# A nanobody on the helical face of a LysR regulator

The binder covers a mostly helical surface of a LysR-family transcriptional regulator from Thomasclavelia, where tyrosines and isoleucines lie among lysines, glutamates and asparagines. All structures and binding effects here are computed, and none has been measured.

Target: MNIRNLEYFIKVVDTNSFTKAAEELFISQSAISQQIKALEDELCFPLMIRNRKGFELTQAGKYLYIEGKNIIANIKEIENHATCISKNNNKELKKPLEYLALNILK

Starting nanobody: QVQLQESGGGLVQAGGSLRLSCAASGTIARSNDNGWYRQAPGKERELVAGIFGPGITFYADSVKSRFTISRDNAKNTVYLQMNSLKPEDTAVYYCAAYDGGPSYYSYWGQGTQVTVSS

This is the structural model for those sequences.
């Protein structure tokens, strides 16, 4: 799964608009539409059903949207921690709850 | 620093109801993106329900029509109304909130135990 296409999908859902998402990401609407279609093609199932007034998420689309936000947050936290390690700084980092560490962090 | 606090768990007989609450404080209190997860012993954590953006809602098939997620913006609190509870609903329930700011963090509560006896 391409993380950038996931981020594009999330942005479209957050803005409820392909046009607004494109404006915020500084790319064309057709580029966002093509990247989301490529994500759906790779997954072999639709994430959204488009119509003349916009779109609706499928059940799988809602799931991927919600869990996709969690994954992106974890990736950013990993990048931040790696940056701190590289600089030999022990900056305070957001941590998951201890009693879930084995199951949530995986 | 705790920014999400779950409450409302406990022991209940099958067929009963519970309402879980997740009170938010600090910057995450303004999040419009909230979820409830659960984890039973020996199982992976699973998404149960979500309420996101302009009214986007999700329910896992296993809880659809029995559980209702809602948000009270005046109280910065997200609720999970759980009706017709089954022993299979026994788990620790966690609330989550997402901050889409520059840091893009997810925040998690401590969890609240729900036990459904037969």
């Amino acid at each position: 799964m391409n993380i950038r296409n996931l981020e594009y999908f999330i942005k479209v859902v957050d803005t409820n608009s392909f046009t607004k998402a494109a404006e915020e990401l500084f790319i064309s609407q057709s580029a966002i539409s093509q990247q989301i279609k490529a994500l759906e093609d790779e997954l072999c199932f639709p994430l959204m059903i488009r119509n003349r007034k916009g779109f609706e998420l499928t059940q799988a689309g809602k799931y991927l949207y919600i869990e996709g936000k969690n994954i992106i947050a974890n990736i950013k936290e990993i990048e931040n921690h790696a940056t701190c390690i590289s600089k030999n700084n022990n900056k305070e980092l957001k941590k998951p709850l201890e009693y879930l560490a084995l199951n949530i962090l995986k | 620093q705790v920014q999400l606090q779950e409450s409302g768990g406990g022991l209940v007989q099958a067929g009963g109801s519970l309402r879980l609450s997740c009170a938010a404080s600090g910057t995450i209190a303004r999040s419009n993106d909230n979820g409830w997860y659960r984890q039973a012993p020996g199982k992976e954590r699973e998404l149960v329900a979500g309420i996101f953006g302009p009214g986007i809602t999700f329910y896992a098939d296993s809880v659809k029509s029995r559980f209702t997620i809602s948000r009270d913006n005046a109280k910065n609190t997200v609720y999970l109304q759980m009706n017709s509870l089954k022993p299979e609903d026994t788990a620790v329930y966690y609330c989550a909130a997402y901050d889409g700011g520059p840091s893009y963090y997810s925040y998690w509560g401590q969890g609240t135990q729900v036990t459904v006896s037969s």

Numbering runs sequentially along each chain, without an antibody scheme. Each mutant is compared with the template, the best design so far. Swapped residues are always the binder's, and the residues they touch are the target's.

## CDR2 and neighbouring loops

Q: Isoleucine 56 grazes Val13 and Leu57, serine 103 grazes Lys76, and tyrosine 104 packs against Lys69, Ile72, Ala73 and Lys76. What if they become leucine, tryptophan and phenylalanine, respectively?

A: The mutant ranks far lower. The pose shifts, Phe104 keeps only Ala73 and Lys76, and the other two new residues make little contact. Lost packing may matter, but no single swap can be blamed.

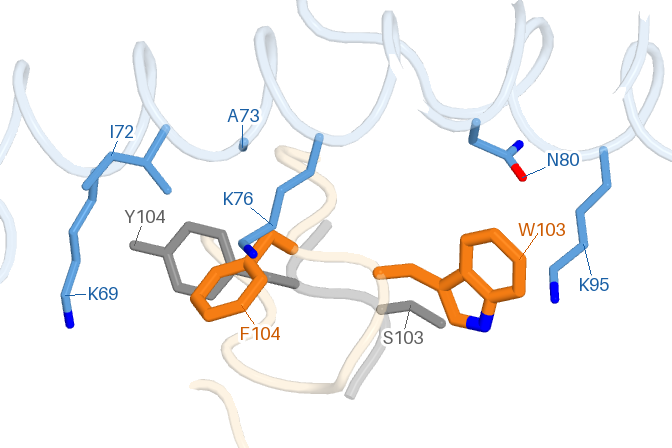
Tyrosine 104 to phenylalanine and serine 103 to tryptophan near Lys69, Ile72, Ala73 and Lys76, with old side chains gray, new ones orange and target residues blue. These views use one predicted model apiece and draw its polar contacts as dashes; a bond that most other predictions lack is treated as absent in the text.

Q: Phenylalanine 52 rests on Tyr65 and Ile66, while serine 106 brushes Asn70, Ala73 and Asn74. How do swaps to leucine and glutamate fare?

A: They are predicted to weaken binding. Leu52 keeps both partners, but the nanobody sits differently and Glu106 lies against Leu97. Perhaps an acid is unwelcome near the target's Glu77.

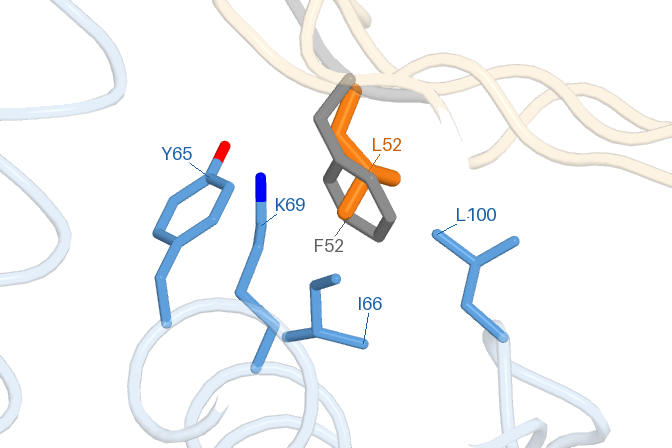
Phenylalanine 52 to leucine beside Tyr65 and Ile66.

Q: What about threonine 57 to leucine with phenylalanine 58 to tryptophan? The threonine's backbone hydrogen-bonds to Lys62, and the ring contacts Gln59, Lys62, Tyr63 and Ile66.

A: This pair ranks lower. The backbone bond survives, but Trp58 touches only Ile66 in a shifted pose. The binder's Tyr37 loses Glu67 and its Leu47 loses Tyr63, so loosened framework contacts may be the cost.

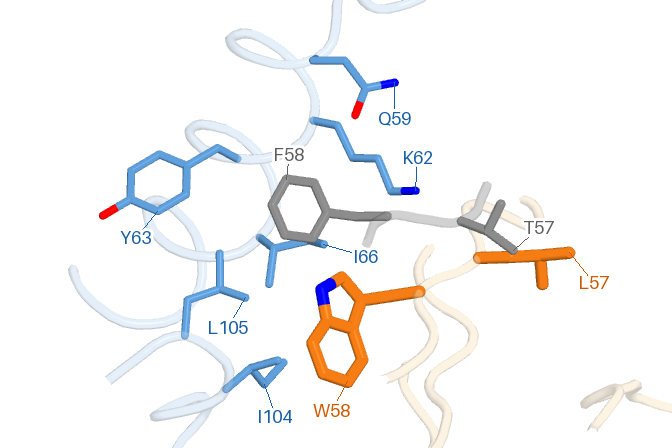
Phenylalanine 58 to tryptophan and threonine 57 to leucine, with Gln59, Lys62, Tyr63 and Ile66.

Q: What does phenylalanine 52 to tryptophan do on its own, against Tyr65 and Ile66?

A: It is predicted to strengthen binding, and this mutant becomes the template. Trp52 keeps both partners, and a shift brings the binder's Tyr104 onto Asn70. The broader ring plausibly covers this hydrophobic patch better in this setting.

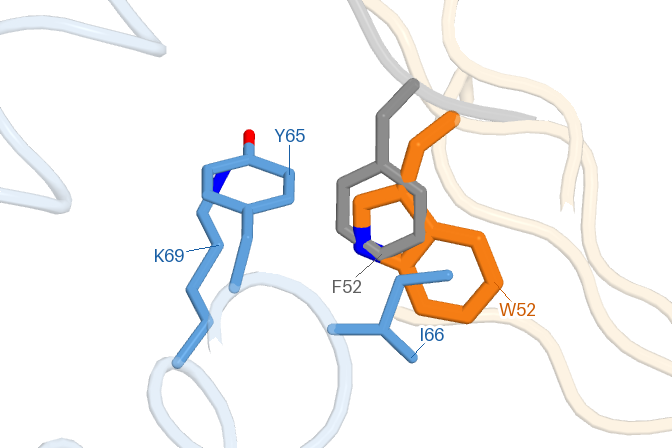
Phenylalanine 52 to tryptophan beside Tyr65, Ile66 and Lys69.

Q: Aspartate 33 forms a salt bridge with Lys69, and isoleucine 56 now lies on Val13, Lys62 and Tyr65. What follows from swapping them to alanine and aspartate?

A: The mutant ranks higher, and both swaps carry forward. Ala33 packs against Lys69, while Asp56 has no lasting partner. As the pose shifts, the binder's Asn32 gains hydrogen bonds to Asp14 and Lys69, and its Leu47 meets Glu67. These gains may outweigh the salt bridge and other lost contacts, since exposed ion pairs are often worth little.

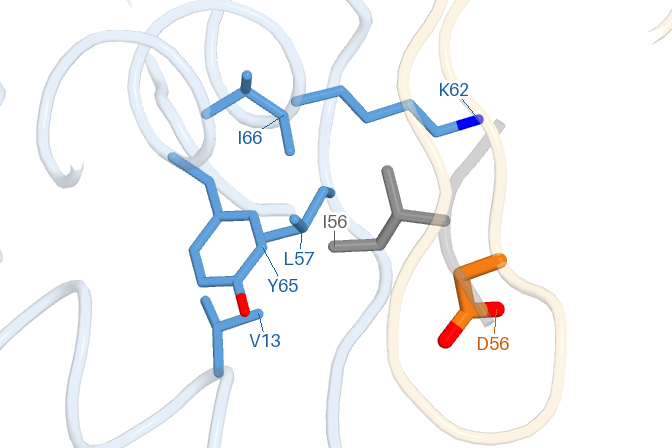
Isoleucine 56 to aspartate, with Val13, Lys62 and Tyr65.

## CDR3 and the flanking contacts

Q: Tyrosine 98 lies against Lys69 and Asn70. What happens when it becomes arginine?

A: The swap is predicted to weaken binding sharply, and the nanobody cannot be placed reliably. Trading a ring for a positive charge beside Lys69 probably removes packing and adds repulsion.

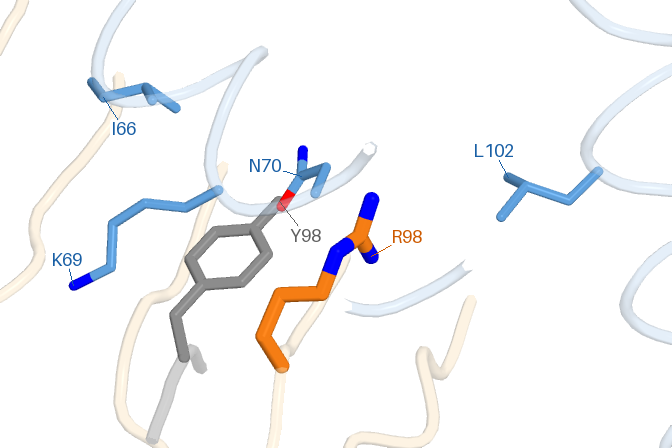
Tyrosine 98 to arginine near Ile66, Lys69 and Asn70.

Q: How does phenylalanine 58 to methionine fare with tyrosine 105 to asparagine? The first contacts Gln59, Lys62 and Tyr63; the second skims Ala73, Glu77 and Lys95.

A: Far lower is where this mutant ranks. Met58 loses Gln59, Asn105 only skims Ala73, and the backbone bonds from the binder's Thr57 and Tyr59 disappear. A ring at 58 may help seat that stretch of CDR2.

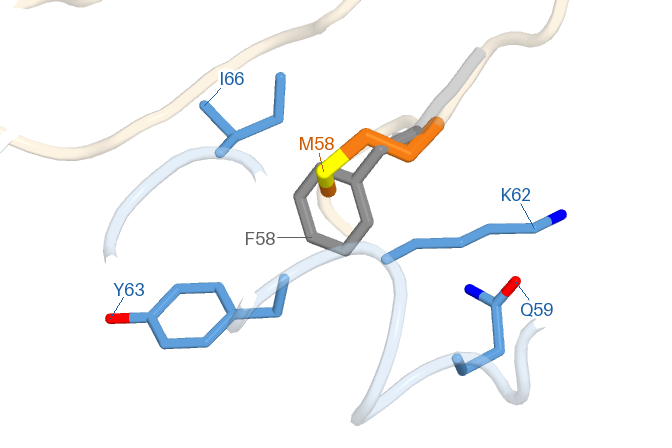
Phenylalanine 58 to methionine, with Gln59, Lys62 and Tyr63.

Q: Tyrosine 59 bonds to the target's Gln59 through its backbone, tyrosine 98 contacts Lys69 and Asn70, and tyrosine 104 covers Ile72 and Lys76. What if they become glutamine, histidine and isoleucine?

A: Predicted binding weakens greatly. Positions 59 and 98 keep their contacts, but Ile104 reaches only Ala73. The lost ring at 104 is a plausible cause, though it is not isolated.

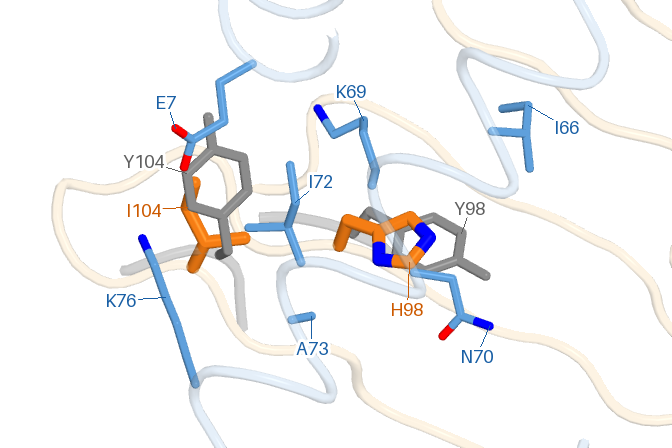
Tyrosine 104 to isoleucine and tyrosine 98 to histidine along Lys69, Asn70, Ile72, Ala73 and Lys76.

Q: From those same contacts, what comes of tyrosine 59 to glycine with tyrosine 104 to aspartate?

A: The pair ranks much lower. Gly59 keeps the backbone bond, and Asp104 forms a salt bridge with Lys76 but leaves Ile72. The charge pair may be a poor substitute for ring packing, and glycine may also loosen the backbone.

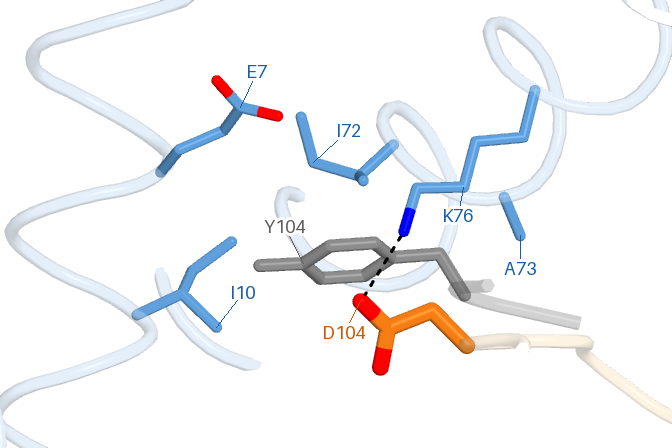
Tyrosine 104 to aspartate beside Ile72 and Lys76.

Q: Asparagine 32 hydrogen-bonds to Asp14 and Lys69, alanine 33 touches Lys69, and tyrosine 105 skims Ala73, Glu77 and Lys95. How do arginine, serine and arginine fare in their places?

A: Together they are predicted to weaken binding markedly. Ser33 bonds to Tyr65 and Lys69, but Arg32 finds no stable partner and Arg105 only brushes Ala73. Losing the asparagine's bonds and adding positive charge near lysines could both contribute.

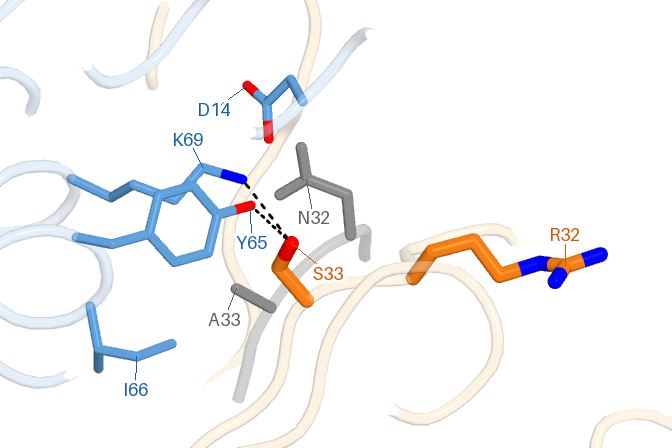
Alanine 33 to serine and asparagine 32 to arginine, with Asp14, Tyr65 and Lys69.

## Both ends of the long helix

Q: Tryptophan 52 contacts Leu57, Lys62, Tyr65 and Ile66; phenylalanine 58 contacts Gln59, Lys62 and Tyr63; serine 106 grazes Ala73. What if they become phenylalanine, tryptophan and arginine?

A: The mutant ranks higher and is the new template. Phe52 adds Val13, and Trp58 keeps its packing while bonding to the backbone of Gln59, although the binder's Tyr59 loses its bond there. Arg106 hydrogen-bonds to Asn70 and Asn74, lies on Ala73 and forms a salt bridge with Glu77. Its length and charge seem well matched to this polar patch, but the three swaps share the credit.

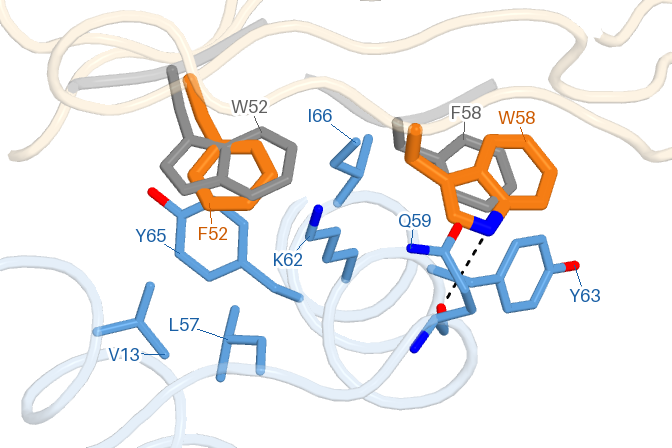
Tryptophan 52 to phenylalanine and phenylalanine 58 to tryptophan, with Val13, Gln59, Lys62, Tyr63, Tyr65 and Ile66.

Q: The backbone of aspartate 99 hydrogen-bonds to Lys69. What does a swap to tryptophan do?

A: The ranking is about level, and the template stays. The pose shifts and Trp99 makes only glancing contact with Lys69, suggesting that the bond is dispensable.

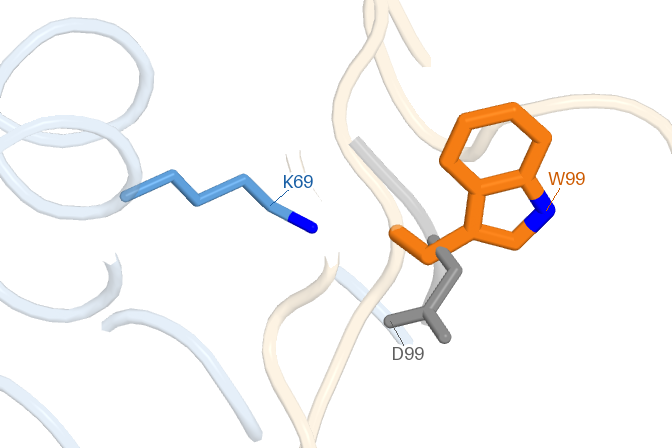
Aspartate 99 to tryptophan beside Lys69.

Q: Alanine 33 sits against Tyr65 and Lys69, while isoleucine 51 and serine 103 graze Ile66 and Lys76, respectively. What if they become arginine, glutamate and glycine?

A: This mutant ranks far lower, with no trustworthy pose. Arginine might crowd and repel Lys69, or glutamate might disturb the nanobody's core, but there are no contacts to decide between them.

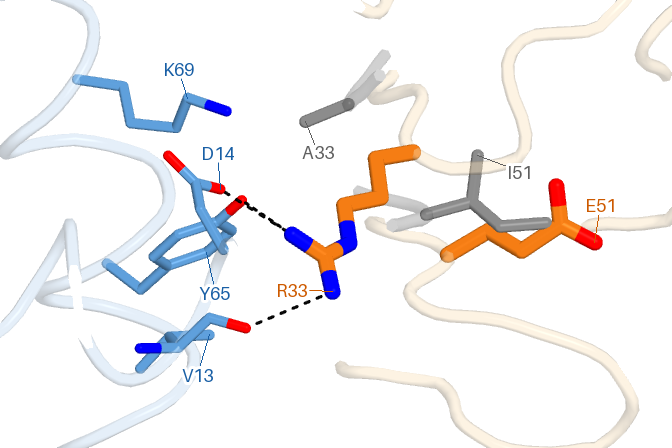
Alanine 33 to arginine and isoleucine 51 to glutamate, with Tyr65 and Lys69.

Q: How does phenylalanine 52 to leucine fare with tyrosines 98 and 104 to phenylalanine? Position 52 spans Val13, Leu57, Lys62, Tyr65 and Ile66; 98 touches Lys69 and Asn70; 104 touches Ile10, Lys69, Ile72 and Lys76.

A: Predicted binding hardly changes, and the template is kept. Leu52 gives up Val13 and Leu57, while Phe98 adds Ile66 and Phe104 adds Glu7. The rings appear to matter more than their hydroxyls, though gains and losses may be cancelling.

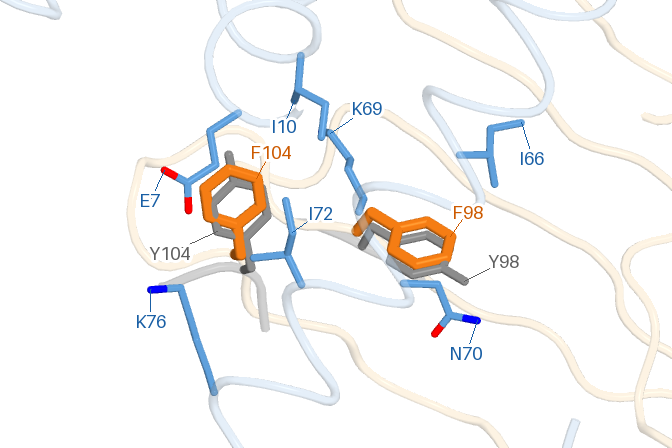
Tyrosines 104 and 98 to phenylalanine, with Glu7, Ile10, Ile66, Lys69, Ile72 and Lys76.

Q: What if that same swap at 52 accompanies tryptophan 58 to leucine and proline 102 to glutamate? The tryptophan bonds to Gln59 and packs on it, Lys62 and Tyr63; the proline grazes Lys76.

A: The combination is predicted to weaken binding greatly. Leu52 again loses Val13 and Leu57, Leu58 loses Gln59, and Glu102 merely grazes Lys76. Since the previous mutant tolerates Leu52, suspicion falls on the missing ring at 58 or the proline's lost rigidity.

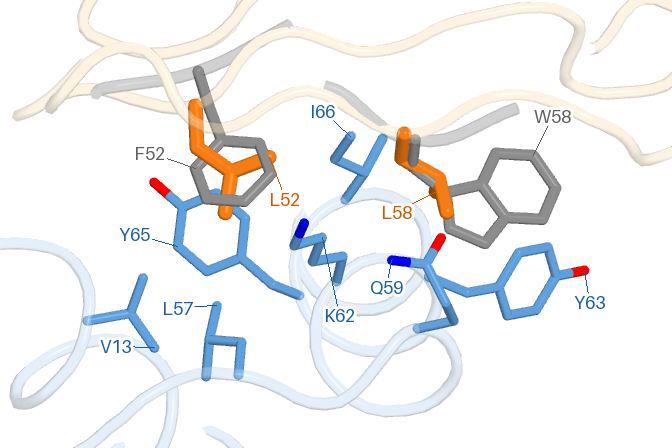
Phenylalanine 52 and tryptophan 58 to leucine, with Val13, Leu57, Gln59, Lys62 and Tyr63.

Q: Glycine 50 and isoleucine 51 brush Ile66, and the backbone of threonine 57 bonds to Lys62. What comes of proline, leucine and serine there?

A: The mutant ranks much lower, and its placement is uncertain. Proline may distort the strand leading into CDR2, though the swaps cannot be separated.

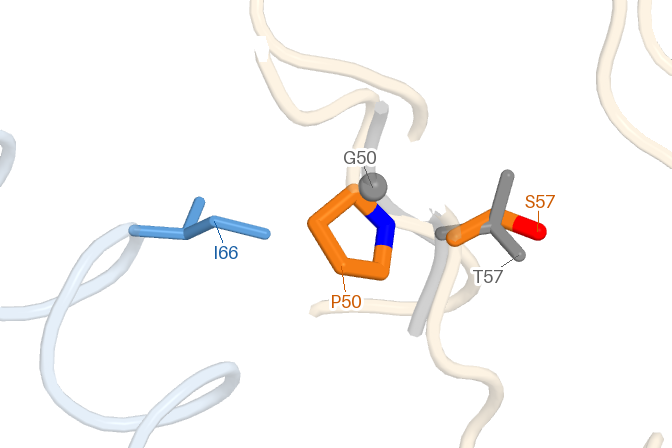
Glycine 50 to proline and threonine 57 to serine near Ile66, with the mutant laid onto the template's pose.

Q: Tyrosine 98 meets Lys69 and Asn70, and tyrosine 104 meets Ile10, Lys69, Ile72 and Lys76. What if both become lysine?

A: Predicted binding weakens steeply, and no reliable pose emerges. As with arginine at 98, the likely trouble is positive charge replacing rings beside the target's lysines.

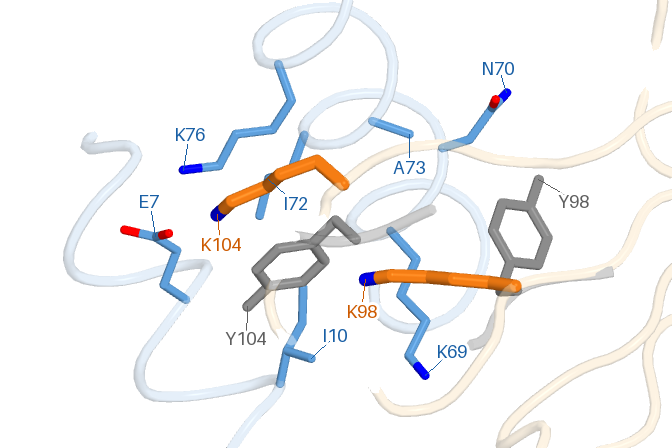
Tyrosines 98 and 104 to lysine near Ile10, Lys69, Ile72 and Lys76, with the mutant laid onto the template's pose.

## The whole interface

The best design ranks far higher than the start, and its predicted interface is confident. It carries aspartate 33 to alanine, isoleucine 56 to aspartate, phenylalanine 58 to tryptophan and serine 106 to arginine.

Final nanobody: QVQLQESGGGLVQAGGSLRLSCAASGTIARSNANGWYRQAPGKERELVAGIFGPGDTWYADSVKSRFTISRDNAKNTVYLQMNSLKPEDTAVYYCAAYDGGPSYYRYWGQGTQVTVSS

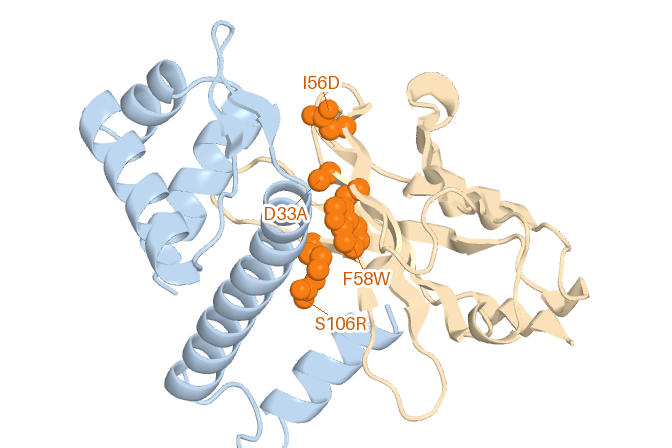
The final complex, with the target pale blue, the binder pale orange and the side chains changed from the start as orange spheres.

The predictions favor broad hydrophobic cover along the target's helix. Binder position 52 suits phenylalanine or tryptophan over Tyr65 and Ile66, with leucine tolerated in one combination. Position 58 favors a ring against Gln59, Lys62 and Tyr63, though tryptophan's success depends on its companions. Positions 98 and 104 favor tyrosine or phenylalanine along the stretch from Lys69 to Lys76.

Around these rings, the top-ranked design has a small alanine at 33 beside Lys69 and an arginine at 106 reaching Asn70, Asn74 and Glu77. Its framework Tyr37 and Leu47 hold the surface around Glu67, and its Thr57 backbone bonds to Lys62. The predictions argue against positive charge facing Lys69, against giving up the rings at 58, 98 or 104 even for a salt bridge, and, more tentatively, against proline or charge at the base of CDR2.